# Shaping a minibinder against the RuvABC endonuclease subunit

A tryptophan on one of the target's helices stands out at this site, offering both a broad ring to pack against and a ring nitrogen for hydrogen bonding. The target is the endonuclease subunit of the Holliday junction resolvasome RuvABC from Alphaproteobacteria, and the design is a 64-residue minibinder. However plausible they look, all structures and outcomes here are computed, not measured.

Target sequence: MSLARRPHPSIEQQTGKEPPMAHASLTPSPAITPAGGTPVLLALDLGTTTGWALRAADGLITSGTVSFRPSRYDGGGMRYVRFRAWLERLATDAGPIGAIHFEEVRRHVGTDAAHVFGGLLATLTAWAETAGVPYQGVPVGTIKRHATDKGNAPKEAMIAAARARGFSPADDNEADAIAILFWAIETAGGVA

Starting binder: RIEKMREVLRETIEHAKKNGNPELAIKRLEFFKYSEFGEEDDSEEKKKMRKELEEAKREILELQ

Structure prediction before any mutation:
């Protein structure tokens, strides 16, 4: 029974007391937009090894993976400190991020995986609220169906789909991030 | 892994030549270096990747 599926609600609606962003816009319109710029889009497949894909302001798409596995000398919170630092560095180097899309995961192989995903998601969304960056979770079946025509595509098919678009993903984490990015480009925004 | 980096370098250089934004191209390479290696790099594969990234940055700077 899943008839009441909804997109991830905005955090303003979840805070209860926060007015909508529509109150006297903080930046009603930018006076100047750089020529040739496009909205920066970030796609994330969250996990201890996180896949990422980015469309920069000049339109170039890059992708990769990054590990947030703590060392034996790290406290348990260091993976989240490193993830936030990674986000801050990306925003500094790529410029203001226009939107973040991530794979929405409802089931995990175990309790530890669920806790890590939840912690990374909390870190991401708290950072995005502070930075003023919109974010949206996308159901995994939706991403896979867009990329491969099969909502339950295996990792090999996701890798093949990324290769068909001209990328060389290192693993399924990167391939999934590429798929999320292209879903965002080709369906949610309609922007080329 | 090194083939993927070389693809990123080639695409970044070509894109900078066509679009005239060397500052963004250099920042793209700096972020890629940070994300792949962090602040330190102690493997031979990562040392080779870092060297190739620095060569690409020099090529992009010469577009100015």
């Amino acid at each position: 029974m899943s008839l009441a599926r909804r997109p991830h609600p905005s955090i303003e609606q979840q805070t209860g007391k926060e007015p909508p962003m529509a109150h006297a816009s903080l930046t009603p319109s930018p006076a100047i937009t750089p020529a040739g710029g496009t909205p920066v889009l970030l796609a994330l497949d969250l996990g201890t090894t996180t896949g990422w894909a980015l469309r920069a302001a000049d339109g170039l798409i890059t992708s990769g993976t990054v590990s947030f596995r703590p060392s034996r000398y790290d406290g348990g919170g260091m993976r989240y400190v490193r993830f936030r630092a990674w986000l801050e560095r990306l925003a500094t180097d790529a410029g203001p991020i226009g939107a973040i899309h991530f794979e929405e995961v409802r089931r995990h192989v175990g309790t530890d995986a669920a806790h890590v995903f939840g912690g990374l998601l909390a870190t991401l969304t708290a950072w995005a609220e502070t930075a003023g960056v919109p974010y949206q979770g996308v159901p995994v079946g939706t991403i896979k169906r867009h990329a491969t025509d099969k909502g339950n595509a295996p990792k090999e098919a996701m890798i093949a789909a990324a290769r068909a678009r001209g990328f060389s993903p290192a693993d399924d984490n990167e391939a999934d991030a590429i798929a999320i990015l292209f879903w965002a480009i080709e369906t949610a925004g309609g922007v080329a | 892994r090194i083939e993927k980096m070389r693809e990123v370098l080639r695409e970044t250089i070509e894109h900078a030549k066509k679009n005239g934004n060397p500052e963004l191209a250099i920042k793209r390479l700096e972020f890629f270096k940070y994300s792949e290696f962090g602040e330190e790099d102690d493997s031979e594969e990562k040392k080779k990747m870092r060297k190739e990234l620095e060569e690409a940055k020099r090529e992009i700077l010469e577009l100015q």

The binder's second helix covers that tryptophan, target Trp86, with Phe31, Tyr34 and Ser35, while its first helix reaches target Asp58, Leu60, Ser63 and Glu174. Each binder mutant is made from and compared with the reference, the best design so far.

## Mutant 1

Phenylalanine goes in place of Asn21, a loop residue with no steady target contact. The mutant ranks far lower than the starting design. It has no reliable pose, and the contacts do not explain why.

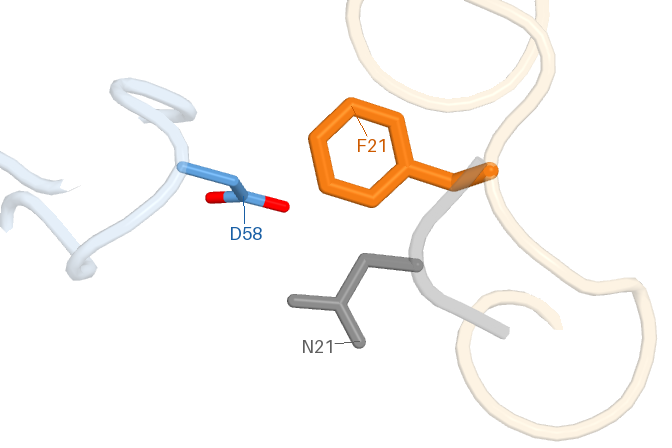
Phenylalanine (orange) in place of Asn21 (gray), overlaid on the reference pose, with target Asp58 (blue). Dashes in these pictures mark polar contacts in a single prediction; the text goes by what most predictions agree on, which may be fewer bonds.

## Mutant 2

This mutant has isoleucine in place of Glu11, which grazes target Leu60, and histidine in place of Asn19, which has no regular target partner. It scores above the reference, and both substitutions carry forward. Ile11 brushes target Leu60, Ile61 and Thr62, while His19 stays free. A nonpolar side chain probably suits this strand better than a carboxylate, though neither substitution is tested alone.

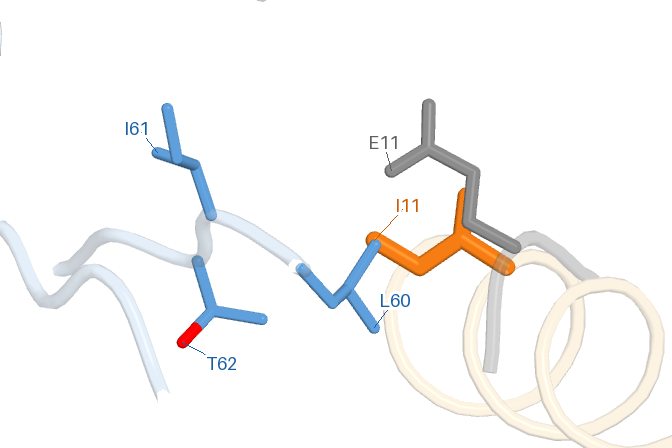
Isoleucine in place of Glu11, with target Leu60, Ile61 and Thr62.

## Mutant 3

Phenylalanine stands in place of both Asn21, in the loop, and Tyr34, which rests on target Trp86 and Arg89. The pair scores far below the reference. No dependable pose emerges, and the effect of losing the tyrosine hydroxyl cannot be separated from the loop change.

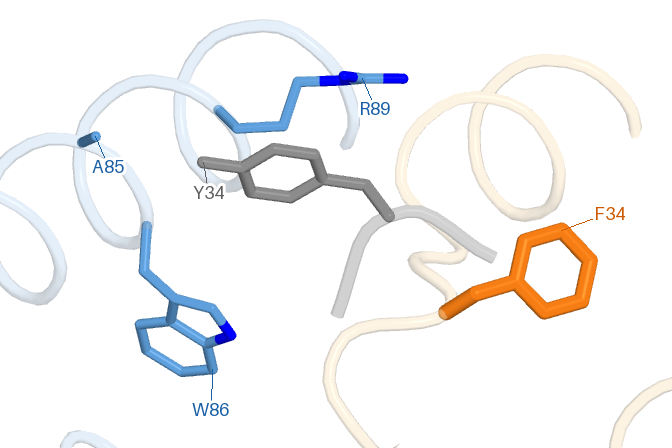
Phenylalanine in place of Tyr34, overlaid on the reference pose, with target Trp86 and Arg89.

## Mutant 4

Arginine in place of Lys4 accompanies phenylalanine in place of Asn21. The lysine hydrogen-bonds to the backbone of target Ser63 and forms a salt bridge with target Glu174. This mutant ranks far lower, and its placement is uncertain. Since arginine keeps the charge, the loop substitution is the likelier cause.

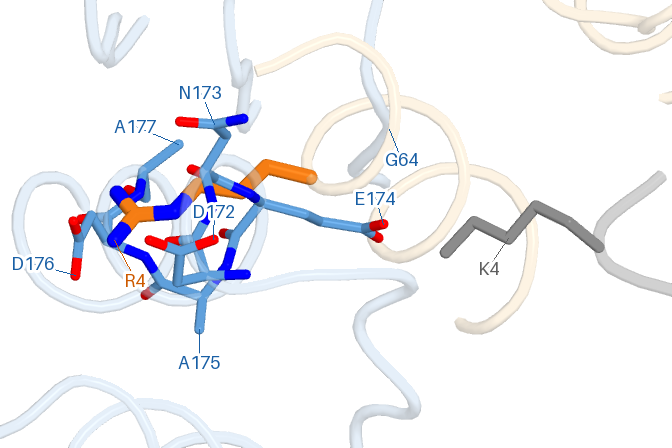
Arginine in place of Lys4, overlaid on the reference pose, with target Gly64 and Glu174.

## Mutant 5

Glutamate goes in place of both Lys4, the partner of target Ser63 and Glu174, and Arg28, which pairs with target Asp58 and lies against Leu60. The result scores far below the reference, without a trustworthy pose. Both salt bridges would become acid facing acid, so repulsion is a likely reason.

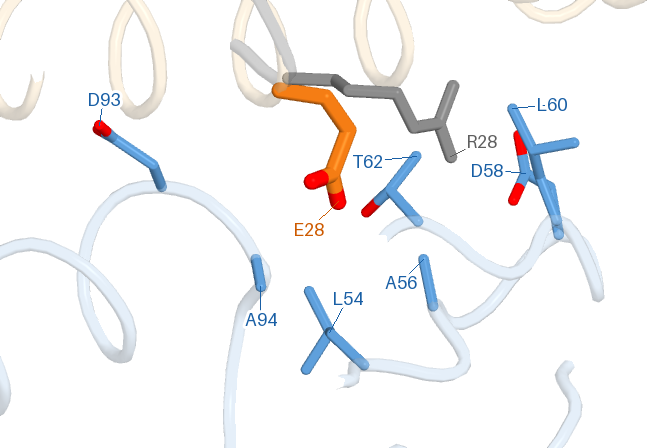
Glutamate in place of Arg28, overlaid on the reference pose, with target Asp58 and Leu60.

## Mutant 6

Phenylalanine in place of Asn21, which lacks a steady contact, is now the sole change to the reference carrying Ile11 and His19. It ranks far lower. Again no pose is convincing, so this substitution could by itself account for mutants 3 and 4.

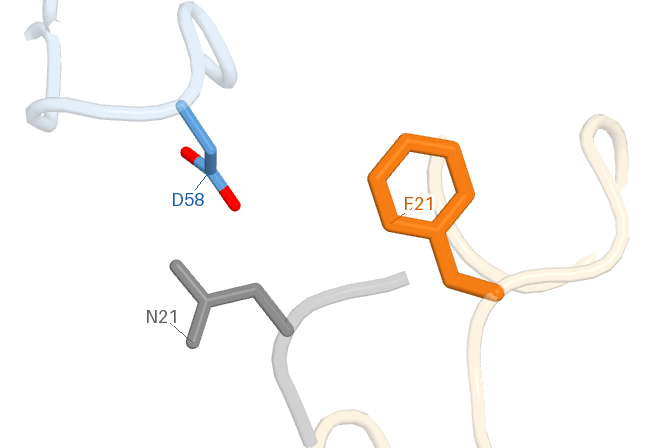
Phenylalanine in place of Asn21, overlaid on the reference pose, with target Asp58.

## Mutant 7

Arginine goes in place of Lys4, which engages target Ser63 and Glu174, and glutamine in place of Val8, which makes no lasting contact. The mutant ranks higher and becomes the reference. Arg4 keeps both partners and adds a hydrogen bond to the backbone of target Ser168, while Gln8 skims target Thr62 and Ser63. Backbone hydrogen bonds disappear between binder His15 and target Asp58, and between binder Phe31 and target Asp93. Arginine's extra donors may explain the gain, but Gln8 could contribute.

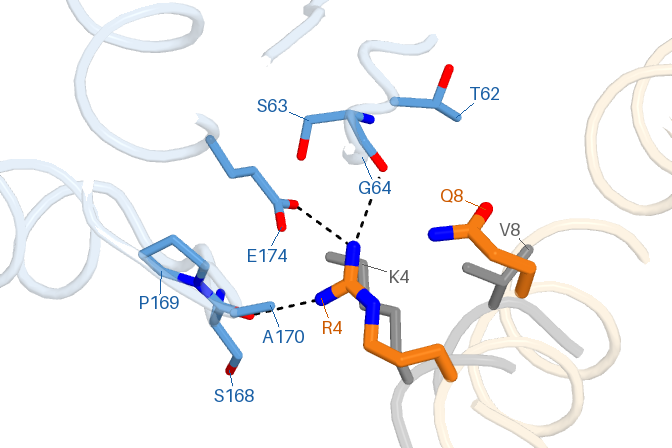
Arginine in place of Lys4 and glutamine in place of Val8, with target Thr62, Ser63, Ser168 and Glu174.

## Mutant 8

Asparagine in place of Lys27 comes with leucine in place of Phe31. The lysine leans on target Asp93, and the phenylalanine nestles among target Trp52, Trp86, Arg89, Leu90 and Asp93. This combination scores far below the reference and cannot be placed reliably. Leucine may underfill the aromatic pocket, and losing a positive charge beside the aspartate may also matter.

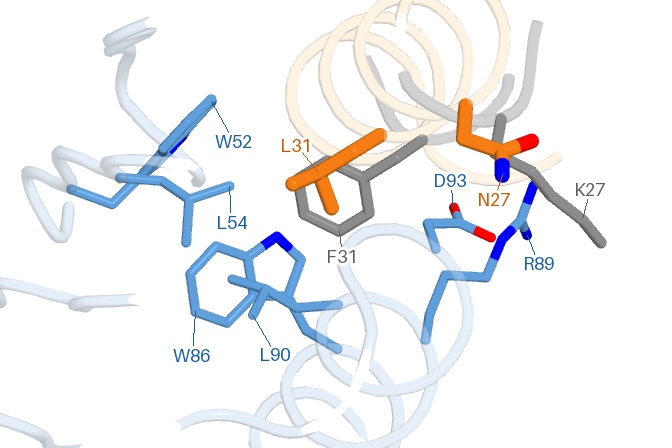
Leucine in place of Phe31 and asparagine in place of Lys27, with target Trp52, Trp86 and Asp93.

## Mutant 9

Valine stands in place of Leu24, which lies against target Asp58. The mutant ranks far lower. Val24 hardly reaches the aspartate, although the backbone hydrogen bonds lost in mutant 7 return. The shorter side chain may loosen packing in this particular reference.

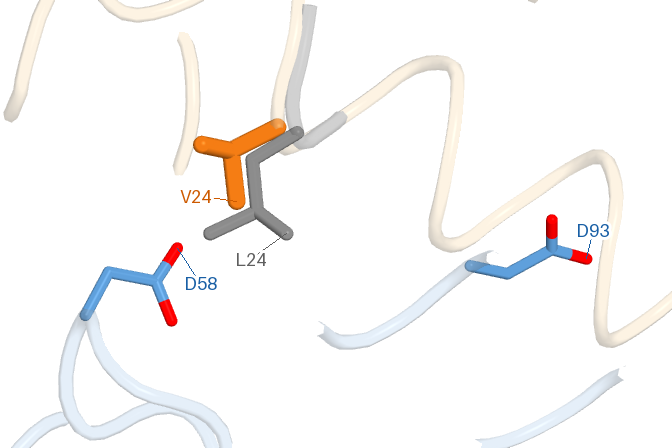
Valine in place of Leu24, with target Asp58 and Asp93.

## Mutant 10

Asparagine goes in place of Gln8, which grazes target Thr62 and Ser63, and arginine in place of Tyr34, which covers target Trp86 and Arg89. Together they score far below the reference, with no credible pose. Trading a ring for a positive charge beside target Arg89 is a plausible cause, though not an isolated one.

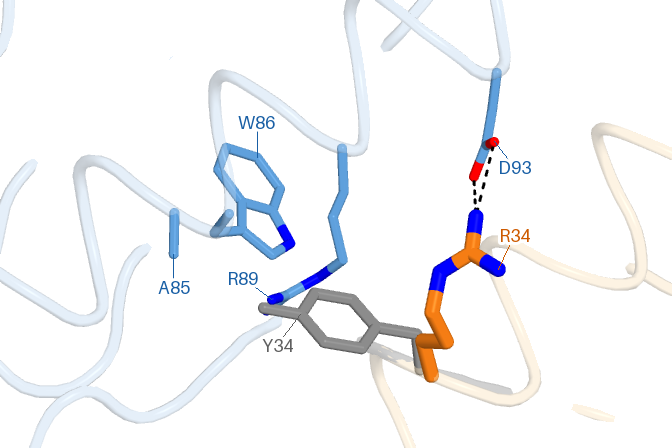
Arginine in place of Tyr34, with target Trp86 and Arg89.

## Mutant 11

The reference carrying Arg4 and Gln8 receives phenylalanine in place of Asn21, still without a target partner. It ranks far lower with this change. The pose is unresolved, leaving no contacts to interpret.

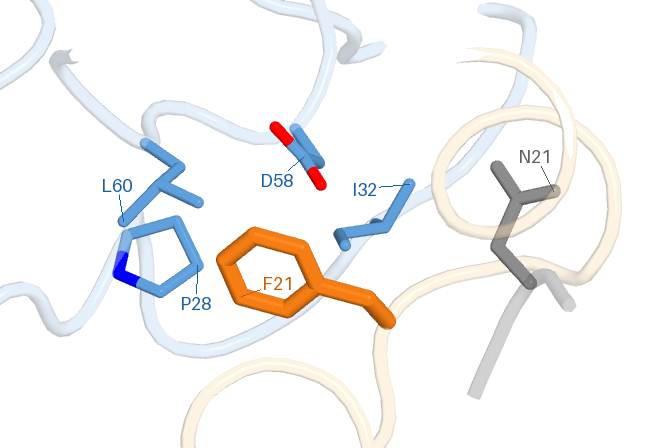
Phenylalanine in place of Asn21, overlaid on the reference pose, with target Pro28, Ile32, Asp58 and Leu60.

## Mutant 12

Asparagine goes in place of Thr12, a first-helix residue with no consistent target contact. The mutant scores far below the reference. Asn12 lightly touches target Leu60, and the binder shifts position. Asparagine may disturb how this helix sits against the target strand.

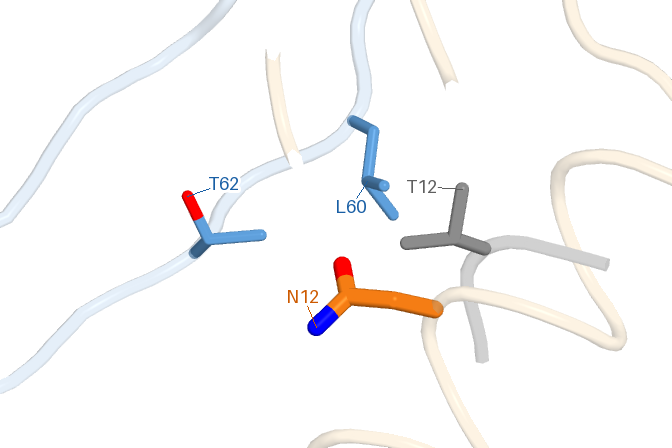
Asparagine in place of Thr12, with target Leu60 and Thr62.

## Mutant 13

Isoleucine goes in place of Leu9, another first-helix residue without steady target contact. This mutant ranks higher and becomes the reference. Ile9 also stays off the target, so contacts do not explain the gain; altered packing within the binder is one possibility.

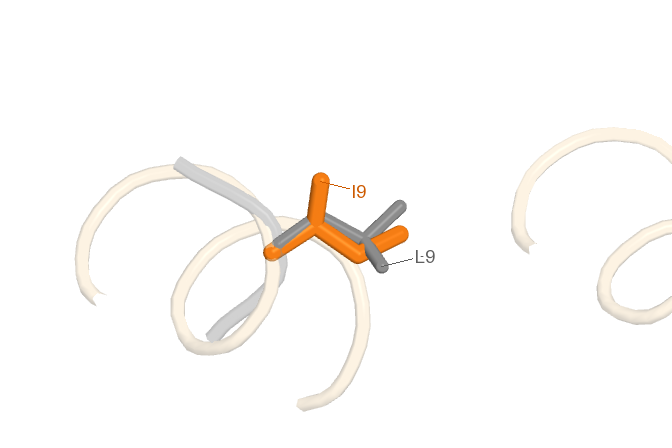
Isoleucine in place of Leu9, with no target residue close enough to draw.

## Mutant 14

Asparagine in place of Thr12, which has no regular partner, joins valine in place of Leu24, which rests on target Asp58. The pair scores below the reference. Asn12 brushes target Leu60, and Val24 now maintains the packing against Asp58, which may be why the loss is milder than either substitution caused earlier.

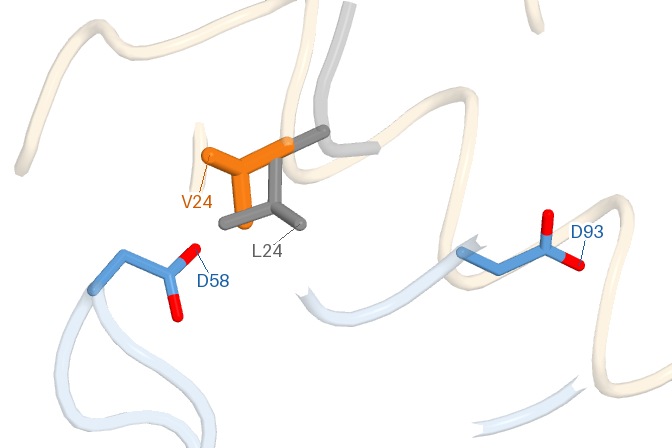
Valine in place of Leu24, with target Asp58 and Asp93.

## Mutant 15

This mutant combines phenylalanine in place of the unengaged Asn21 with valine in place of Leu24, the neighbor of target Asp58. It ranks about level with the reference, which stays. Phe21 settles against target Pro34 and Asp58, Val24 keeps its contact, and binder His15 loses its hydrogen bond to that aspartate. Gains and losses may cancel.

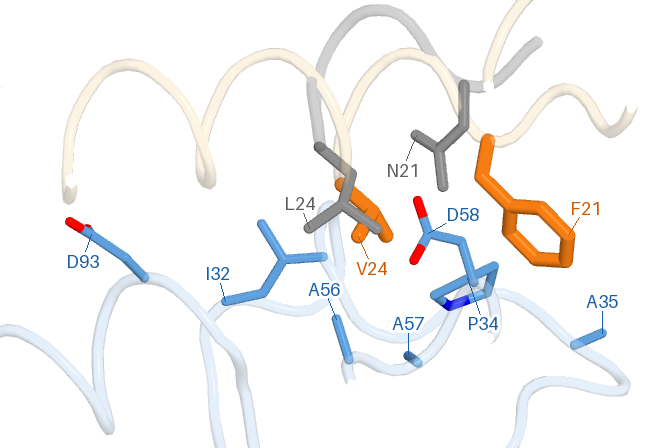
Valine in place of Leu24 and phenylalanine in place of Asn21, with target Pro34 and Asp58.

## Mutant 16

Phenylalanine goes in place of both Asn21, free of the target, and Tyr34, on target Trp86 and Arg89. The mutant ranks lower. Phe34 keeps those partners, Phe21 meets target Asp58, and binder Leu24 gains target Ala57 and Ala94. These contacts offer no clear reason for the drop.

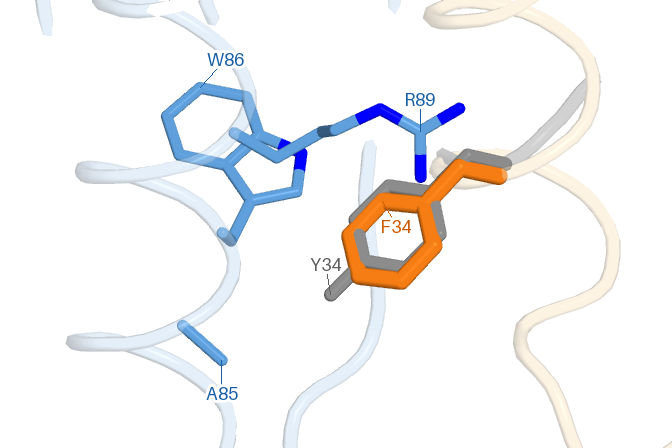
Phenylalanine in place of Tyr34, with target Ala85, Trp86 and Arg89.

## Mutant 17

Phenylalanine in place of Tyr34, which contacts target Trp86 and Arg89, comes with glutamate in place of Lys48, a third-helix residue off the interface. The mutant scores about the same, and neither substitution is kept. Phe34 preserves the packing and Glu48 finds no partner, suggesting that the tyrosine hydroxyl adds little here.

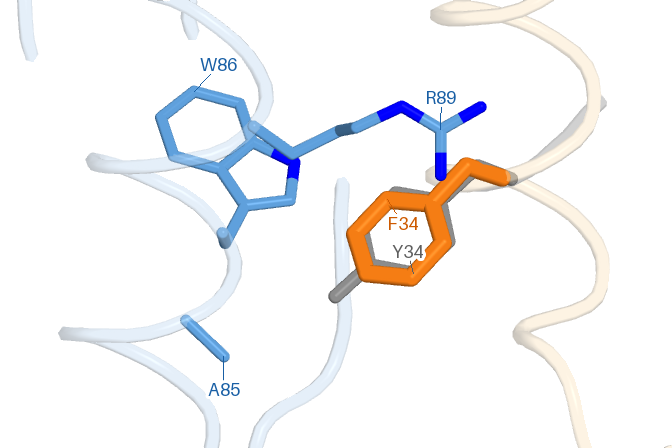
Phenylalanine in place of Tyr34, with target Ala85, Trp86 and Arg89.

## Mutant 18

Phenylalanine in place of Asn21, which has no lasting target contact, is the only change to the reference carrying Ile9. The two rank about equally, and the reference stays. Phe21 lies against target Asp58, and binder Leu24 gains target Ala57. Only Ile9 separates this from mutant 11, so it appears to make the loop substitution tolerable.

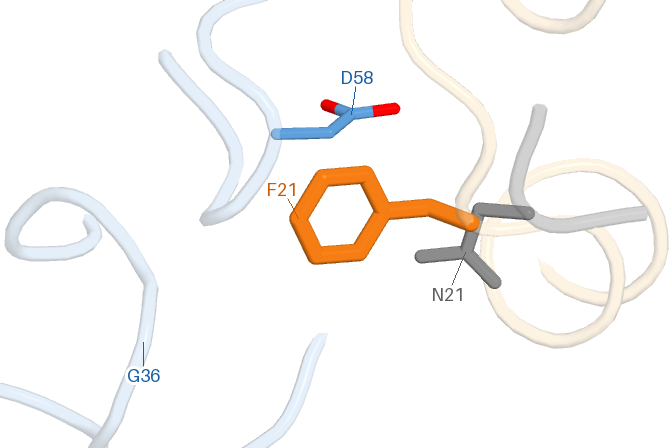
Phenylalanine in place of Asn21, with target Gly36 and Asp58.

## The resulting design

Mutant 13 is the best overall, ranking far higher than the start, with a confidently predicted interface. It carries Arg4, Gln8, Ile9, Ile11 and His19.

Final binder: RIERMREQIRITIEHAKKHGNPELAIKRLEFFKYSEFGEEDDSEEKKKMRKELEEAKREILELQ

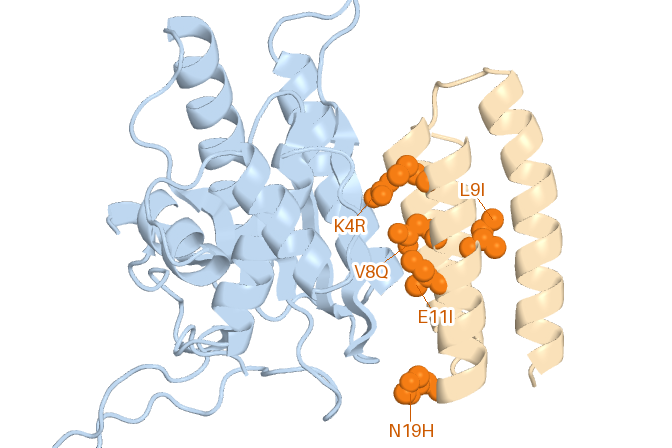
The final complex, with the target pale blue, the binder pale orange and side chains that differ from the start as orange spheres.

## What this target wants

The predictions favor an aromatic center. Binder Phe31 fills the pocket lined by target Trp52, Trp86 and Leu90, and binder Phe32 also meets Trp52. A ring at binder position 34 covers target Trp86 and Arg89, while binder Ser35 hydrogen-bonds to that tryptophan.

Around this center, they favor positive side chains facing the target's acids: binder Arg4 at Glu174, Arg28 at Asp58 and Lys27 beside Asp93. Binder His15 and Leu24 supply a hydrogen bond and packing at target Asp58, and the binder's nonpolar Ile11 rests on target Leu60.

The predictions disfavor acids at binder positions 4 and 28, leucine at 31 with asparagine at 27, and arginine at 34 with asparagine at 8, each tested only as a pair. They also disfavor asparagine at 12. Phenylalanine at 21 and valine at 24 range from very costly to neutral depending on the surrounding sequence, so even a residue off the interface, such as Ile9, can change what a design tolerates.